The binder covers a largely nonpolar surface on a secretion system C-terminal sorting domain-containing protein from Lewinellaceae. The surface comprises the strands and loops at the target's C-terminal end and a neighbouring strand rich in valine. All structures and outcomes described here are computed predictions, and none comes from an experiment.

Target sequence: MFTLLLSLILSTGAPAIELPNPDAEPLITRSVVYDDRIELTVANLEKERTLIRLLDYETEAVHFAQRIDDHNGYTIHLSLEKLPKGRYVISVQKGDTERQQIVKKTDVGIICSGWK

Starting design, a 94-residue minibinder: DMAIYRKEMYANDGKKVVRWMGEEIKKILKGSKVEVFDLGGGILEVVVNYKKVMVIMDAFIKDEKGIQRIVLLLIGDPESEAFKKIKKFLDELV

Predicted structure:
């Protein structure tokens, strides 16, 4: 079964994952998917103003926005249950640092990209 | 020549997603061969073969609930129509 070995090699061929140094990672984001919901955790906010948005991929319309102040970490739940199938962007912006994740609502559930 | 296009995705049911992707790719590349392998260790692999193109999709299904990792490789001649069609499908996914 060389196919598994090839896939694993290429997966481990991604840059070696350095353990996050909280002082070196300016904005930490993590998504966990449950049905048509996403549990979004953000960390290392340093109590800076942080803007979380769920945007329509095609139109950039804002479906959800929440400002967070005076927190170092925060968890919110984003529901896509009532949204049409399609692509969306989760945007987390701490000052001049922004991270984004593409999410797609499909017939088989929510599929997420990695964070950029 | 040959190119490798790699994509990572995440879902709460990675097994369901890779099986679904295999069927969608089969619709795009009519005549393709779809094979499913249970590799043990919580890994399900779906492989699609079509002429000069191979798509390998591994779902790590023994991972924590709420997030399952999917690693996808699209391998083939990047100038072929089949490769371009599948790359477009993947780019429109996430």
């Amino acid at each position: 079964m060389f196919t598994l070995l090839l896939s694993l090699i290429l997966s481990t061929g991604a840059p070696a994952i350095e353990l996050p140094n909280p002082d070196a990672e300016p904005l930490i984001t993590r998504s966990v998917v449950y049905d048509d919901r996403i549990e979004l955790t953000v960390a290392n906010l340093e109590k800076e103003r942080t803007l979380i948005r769920l945007l329509d991929y095609e139109t950039e319309a804002v479906h959800f926005a929440q400002r967070i102040d005076d927190h170092n970490g925060y968890t919110i739940h984003l529901s896509l249950e009532k949204l049409p199938k399609g692509r969306y962007v989760i945007s987390v912006q701490k000052g001049d640092t922004e991270r984004q994740q593409i999410v797609k609502k499909t017939d088989v559930g929510i599929i997420c990209s990695g964070w950029k | 020549d040959m190119a490798i296009y790699r994509k990572e995705m995440y879902a709460n049911d990675g097994k369901k997603v890779v099986r679904w992707m295999g069927e969608e790719i089969k619709k795009i590349l009519k005549g393709s061969k779809v094979e499913v392998f249970d590799l043990g260790g919580g890994i399900l692999e779906v492989v699609v073969n079509y002429k000069k193109v191979m798509v390998i999709m591994d779902a790590f299904i023994k991972d924590e609930k709420g997030i399952q990792r999917i690693v996808l490789l699209l391998i083939g001649d990047p100038e072929s129509e089949a490769f371009k069609k599948i790359k477009k499908f993947l780019d429109e996914l996430v």

In the starting model, binder Tyr10 forms a backbone hydrogen bond with target Cys112, while Met9 and Val17 rest on target Ile111. Lys16 and Trp20 cover target Val108, and two binder loops reach target Val33. The binder's C-terminal residues meet target Arg87, Ile102 and Lys104. Mutations are always in the binder, and target residues are identified as such throughout.

## Variant 1: L73V

L73V leaves predicted affinity about the same, so the starting design is retained. Leu73, in the fifth strand, lies against target Leu10, and the shorter valine makes no stable contact. Lys65 and Ile67 meanwhile settle on target Val32. Either these gains offset the loss or the Leu10 contact contributes little.

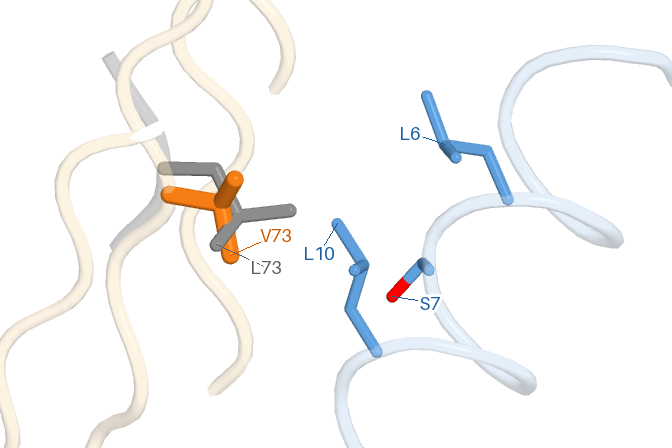
L73V is shown near target Leu6, Ser7 and Leu10, with the old side chain in gray, the new one in orange and target residues in blue. Throughout, dashed lines are the polar contacts of just the one model drawn; the text counts only contacts that most of the models share.

## Variant 2: N12R+I67T

N12R+I67T is superior by the score and becomes the best design so far. Asn12 touches only target Val33, whereas the longer arginine also reaches target Tyr34 and hydrogen-bonds to the Val33 backbone. In another loop, Ile67 only grazes target Ser31 and Val32; threonine sits against Val33 and bonds to its backbone. Lys65 also gains contact with target Val32. Both new side chains combine polar and nonpolar groups, which plausibly suits an exposed strand, but their contributions cannot be separated.

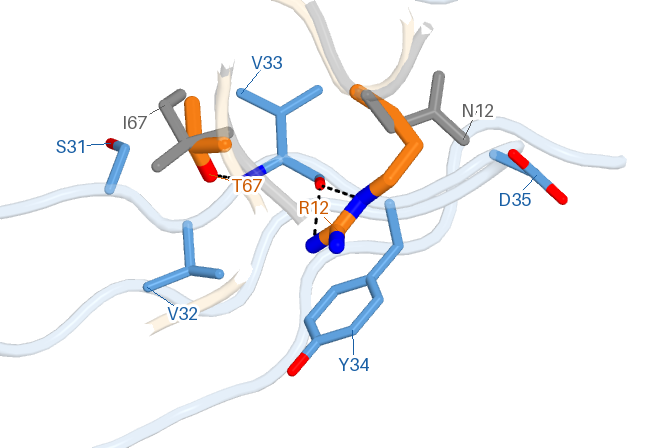
N12R and I67T are shown beside target Ser31 to Asp35.

## Variant 3: M9Y+R12Y+K65V

With M9Y+R12Y+K65V, the score is essentially level, and variant 2 stays in place. Tyr9 covers target Ile111 as methionine does, and Val65 keeps the contact with target Val32. Tyr12 extends to target Asp35 but gives up arginine's hydrogen bond. Val94 gains contact with target Lys104, while Asp91 loses its bond to target Arg87. These exchanges appear to balance.

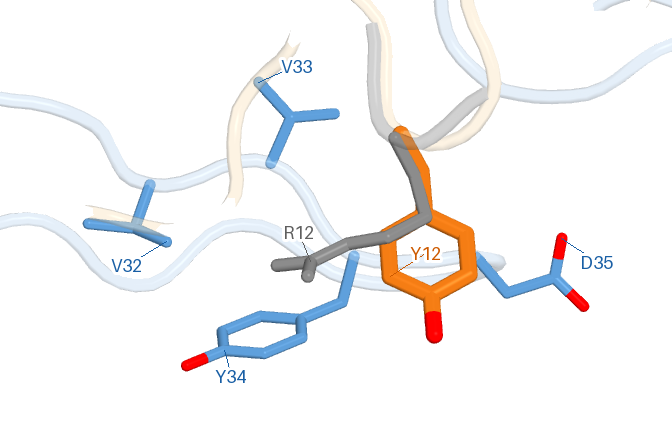
R12Y is shown with target Val32, Val33, Tyr34 and Asp35.

## Variant 4: Y10A+D58F

Predicted affinity is much lower for Y10A+D58F, and the pair is dropped. No reliable binding arrangement emerges, so only the former contacts can be described. Alanine removes the Tyr10 ring that lies on target Cys112 and Ser113, and phenylalanine cannot reproduce the hydrogen bond from Asp58 to target Ser7. Either change could be responsible.

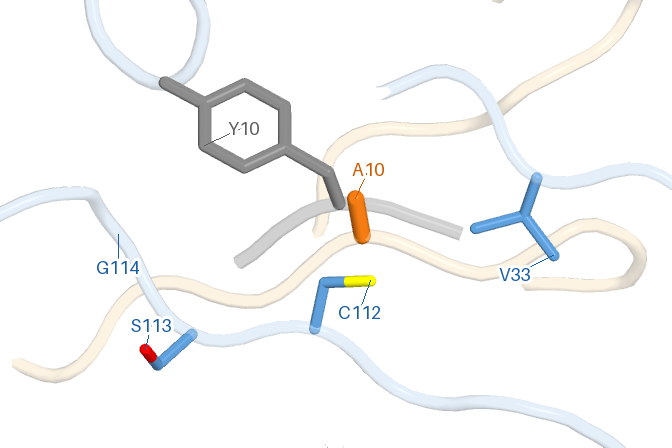
Y10A is shown with target Val33, Cys112, Ser113 and Gly114.

## Variant 5: E45R

E45R is expected to help greatly, and it joins N12R+I67T in the best design so far. Glu45, in the third strand, hydrogen-bonds to target Ser7, while arginine merely brushes target Leu10. Arg12 also loses its bond to the backbone of target Val33. The contacts therefore do not explain the gain. Reversing the charge may improve longer-range electrostatics or the binder's own fold, but this is conjecture.

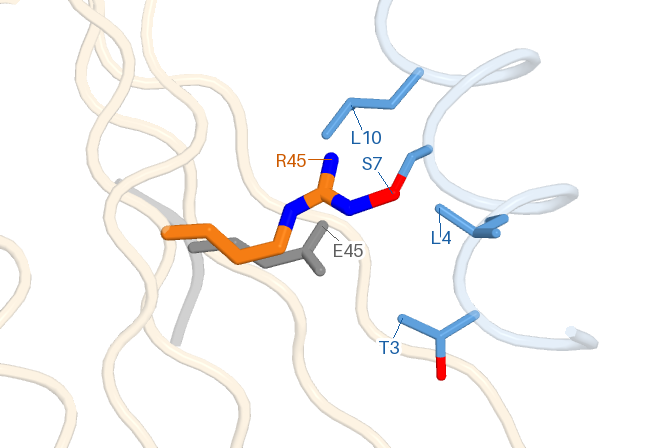
E45R is shown near target Thr3, Leu4, Ser7 and Leu10.

## Variant 6: R12M+R45T+E92Y

The combination R12M+R45T+E92Y is far inferior by the score, and variant 5 is kept. The model cannot place this binder with confidence. The mutations remove the arginine lying on target Val33 and Tyr34, replace the favourable Arg45, and put a bulky ring at position 92, whose backbone bonds to target Lys104. Losing Arg45 is a plausible cause, though it is not tested alone.

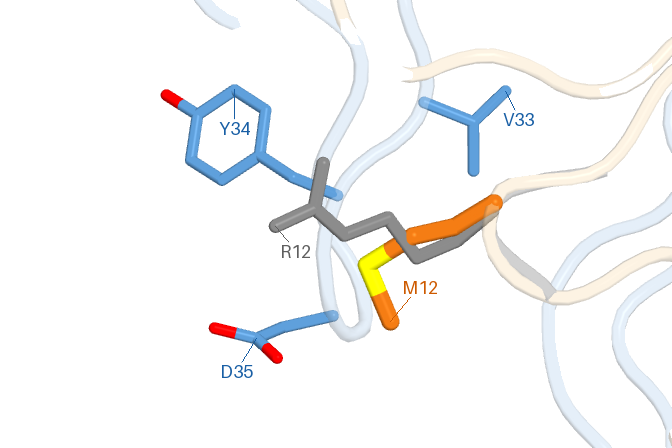
R12M is shown beside target Val33, Tyr34 and Asp35.

## Variant 7: A11R+E64G+L93G

A11R+E64G+L93G is expected to hurt severely and is not carried forward. Its bound position is uncertain. Ala11 lightly touches target Val33 and Ile110, a nonpolar setting that may suit a charged arginine poorly. Glycine at 93 removes the leucine resting on target Lys104 and could loosen the second helix. Glu64 has no persistent target contact to lose.

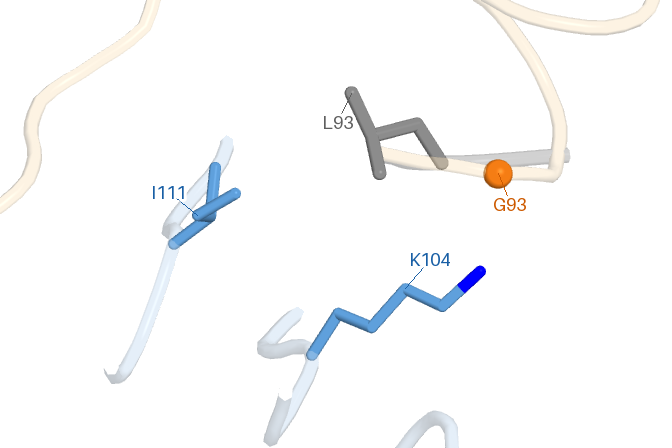
L93G is shown with target Lys104 and Ile111, with the variant superimposed on the earlier design's pose.

## Variant 8: R12W+E64T+E92G

For R12W+E64T+E92G, predicted affinity is lower, leaving variant 5 ahead. Trp12 still covers target Val33 and Tyr34, Gly92 keeps the backbone bond to target Lys104, and position 64 remains off the interface.

The differences arise elsewhere. Tyr10 stops packing against target Cys112, Lys16 leaves target Val108, and Thr67 loses its bond to target Val33. Gly66 bonds to Val33 instead, while Trp20 and Val94 reach target Thr106 and Val103, respectively. The new contacts apparently do not make up for the old.

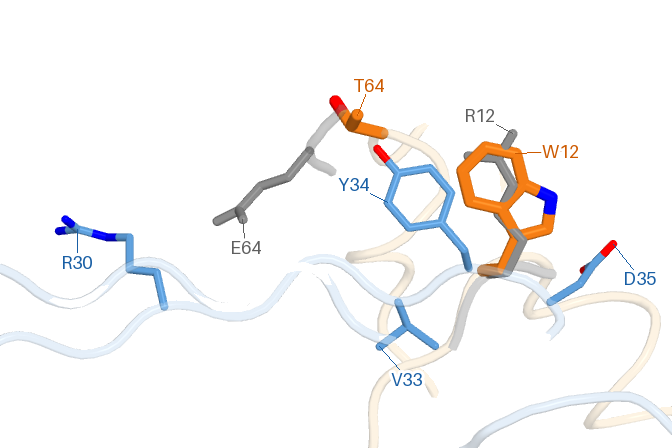
R12W and E64T are shown near target Arg30, Val33, Tyr34 and Asp35.

## Variant 9: A11H+R45M+E92F

By the score, A11H+R45M+E92F is greatly inferior, and it is discarded. No dependable model of the complex results. Histidine brings a polar ring to the place where Ala11 grazes target Val33 and Ile110. As in variant 6, Arg45 near target Leu10 is removed and an aromatic residue replaces Glu92 beside target Lys104. Because these two changes occur together both times, neither can be singled out.

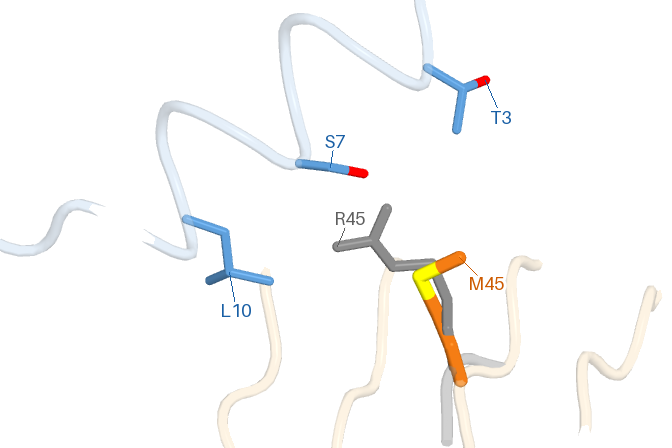
R45M is shown near target Thr3, Ser7 and Leu10, with the variant overlaid on the earlier design's pose.

## Variant 10: Y10H+D91E

Y10H+D91E lowers predicted affinity, so variant 5 remains the reference. His10 preserves the backbone bond to target Cys112, but its smaller ring loses tyrosine's packing on target Cys112, Ser113 and Gly114. Glu91 retains the backbone bond to target Arg87, and Arg12 regains its bond to target Val33. The lost packing is the likelier cause, since the hydrogen bonds at both mutated sites survive.

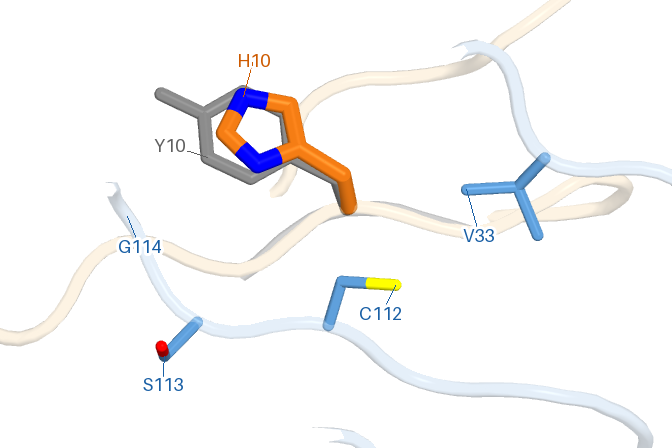
Y10H is shown with target Val33, Cys112, Ser113 and Gly114.

## Variant 11: R6M+A11I+K16L

A large loss in predicted affinity follows R6M+A11I+K16L, and none of the three is kept. The binder has no well-defined placement. Arg6 makes no stable target contact, so any effect there is probably indirect. The branched isoleucine may fit poorly where Ala11 approaches target Val33 and Ile110. Leucine removes the charge of Lys16, which lies on target Val108 near the acidic target Asp107. The individual effects are unresolved.

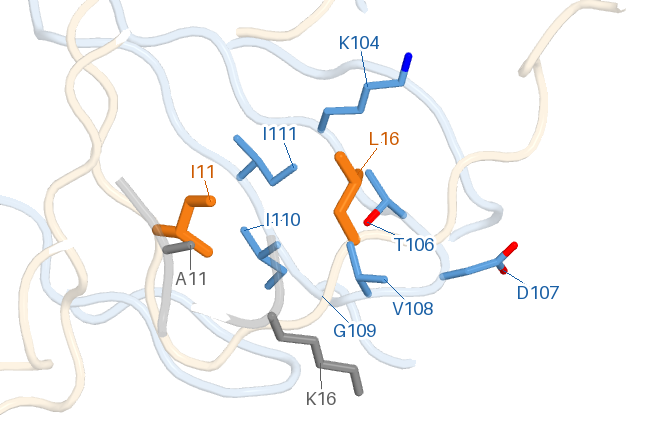
A11I and K16L are shown with target Lys104 and Thr106 to Ile111, with the variant placed on the earlier design's pose.

## Variant 12: E23K+L73D

E23K+L73D is expected to hurt, and the best design so far is unchanged. Position 23, in the first helix, has no lasting target contact with either side chain. Asp73 loses leucine's contact with target Leu10, but valine does so without penalty in variant 1. A charge at this nonpolar strand position is thus a more plausible problem than the lost contact, although E23K may contribute.

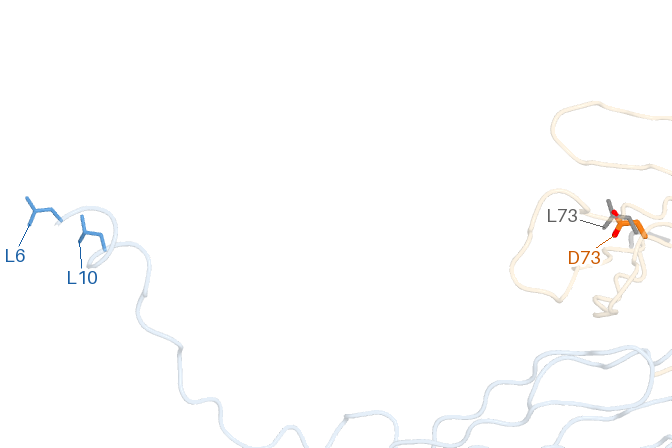
L73D is shown near target Leu6 and Leu10.

## Variant 13: Y10E+L73Q+E92D

Y10E+L73Q+E92D proves far inferior by the score and is set aside. Glu10 and Asp92 keep their backbone bonds to target Cys112 and Lys104, respectively. However, the tyrosine packing on target Cys112 to Gly114 disappears, and Gln73 does not engage target Leu10. The binder shifts on the target, and Val94 picks up target Val103. The result again suggests that a backbone bond at position 10 is insufficient without side-chain packing.

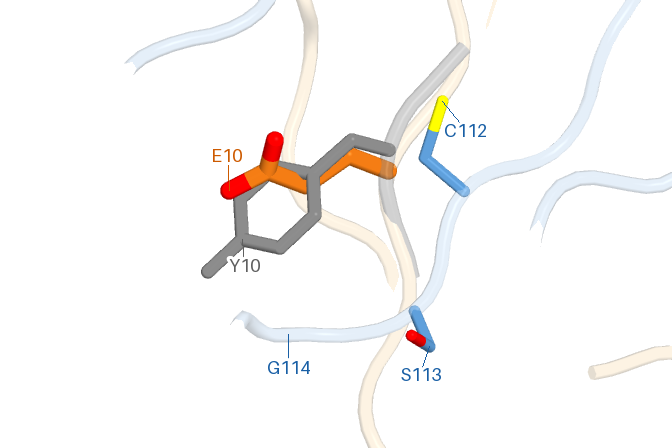
Y10E is shown beside target Cys112, Ser113 and Gly114.

## Variant 14: A11M+K16R+L73M

Predicted affinity is higher with A11M+K16R+L73M, which becomes the best design so far. Met11 keeps alanine's light contacts with target Val33 and Ile110 and also grazes target Ile111. Its flexible, nonpolar chain may adapt to this surface more easily than arginine, histidine or isoleucine. Arg16 lies on target Val108 as lysine does and preserves the positive charge. Met73 loses the contact with target Leu10. These small differences do not clearly account for the gain.

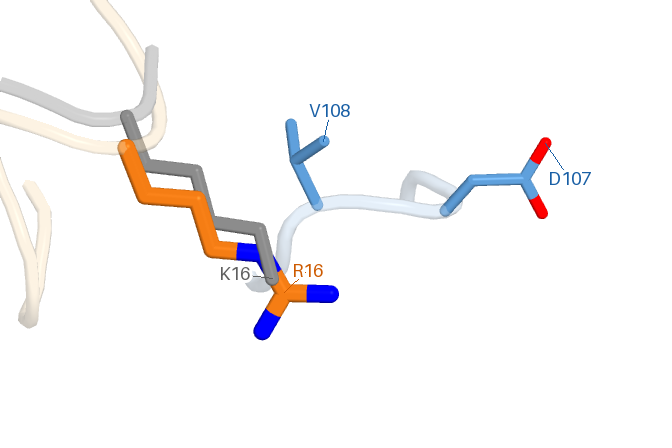
K16R is shown with target Asp107 and Val108.

## Variant 15: M2S+R16K+I75V

M2S+R16K+I75V is expected neither to help nor to hurt, so variant 14 is retained. Positions 2 and 75 form no stable target contacts before or after mutation, and Lys16 covers target Val108 just as arginine does. Unless the effects cancel, either long, basic side chain serves at position 16.

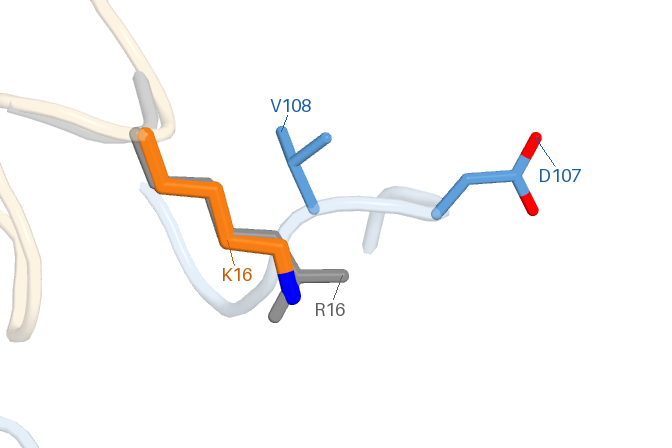
R16K is shown beside target Asp107 and Val108.

## Variant 16: M73L

Restoring leucine through M73L makes no appreciable difference to predicted affinity, and Met73 stays. Neither residue holds a steady target contact in this background, so L73M appears unnecessary for the gain in variant 14. Together with variant 15, this points to A11M as the likeliest contributor, although it is never tested alone.

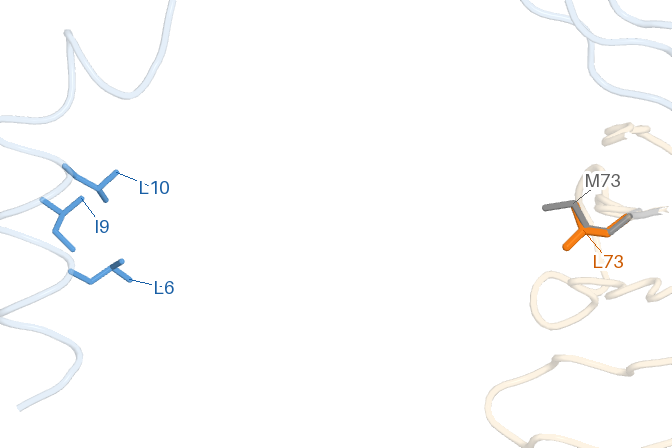
M73L is shown near target Leu6, Ile9 and Leu10.

## Variant 17: Y10N+R69K

With Y10N+R69K, predicted affinity is much lower, and variant 14 is kept. Asn10 maintains the backbone bond to target Cys112 but loses the packing across target Cys112, Ser113 and Gly114. Met11 settles more firmly on target Ile111, apparently without compensating. R69K is a conservative change at a position with no stable target contact, so removal of the tyrosine ring is the probable cause.

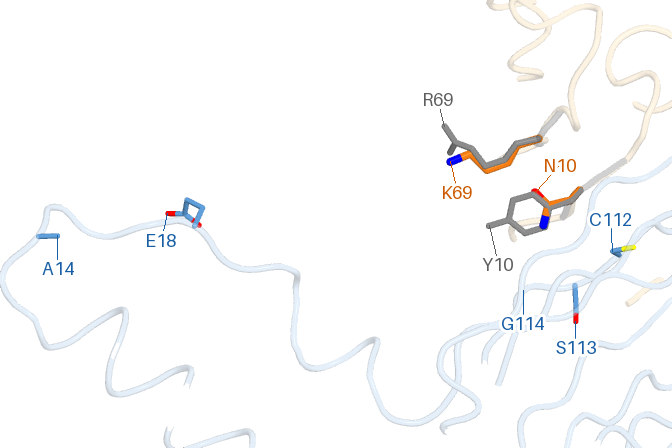
Y10N and R69K are shown with target Ala14, Glu18, Cys112, Ser113 and Gly114.

## Final design and interface requirements

The best design overall is variant 14, which carries A11M+N12R+K16R+E45R+I67T+L73M. Its predicted affinity is much higher than that of the starting design, and its interface is modelled with confidence.

Final sequence: DMAIYRKEMYMRDGKRVVRWMGEEIKKILKGSKVEVFDLGGGILRVVVNYKKVMVIMDAFIKDEKGTQRIVLMLIGDPESEAFKKIKKFLDELV

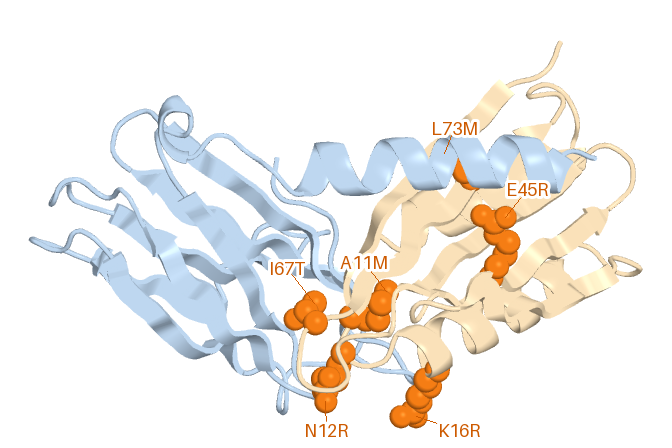
The whole final complex is shown with the target in pale blue, the binder in pale orange and the side chains that differ from the start as orange spheres.

The predictions favor a binder that bonds to the backbone of target Cys112 while laying Tyr10 across target Cys112 to Gly114. Every variant that replaces this tyrosine fares worse, although each also carries other mutations. Around it, the preferred side chains are nonpolar: Met9 and Val17 on target Ile111, Trp20 on target Val108, and a flexible methionine at position 11. Position 16 accommodates lysine or arginine against target Val108.

At target Val33 and Tyr34, the favored pair is Arg12 for reach and Thr67 for a hydrogen bond to the target backbone. At the binder's C-terminus, Asp91 and Glu92 make backbone bonds to target Arg87 and Lys104, while Leu93 packs on target Lys104 and Val94 on target Ile102 and Ile111 to Ser113. Arg45 provides the clearest single gain, despite making little direct contact.

The predictions argue most strongly against smaller or more polar replacements for Tyr10. With less certainty, because the mutations occur in combination, they also disfavor removing Arg45 or the positive charge at 16, arginine, histidine or isoleucine at 11, polar residues at 73, aromatic residues at 92, and glycine at 92 or 93.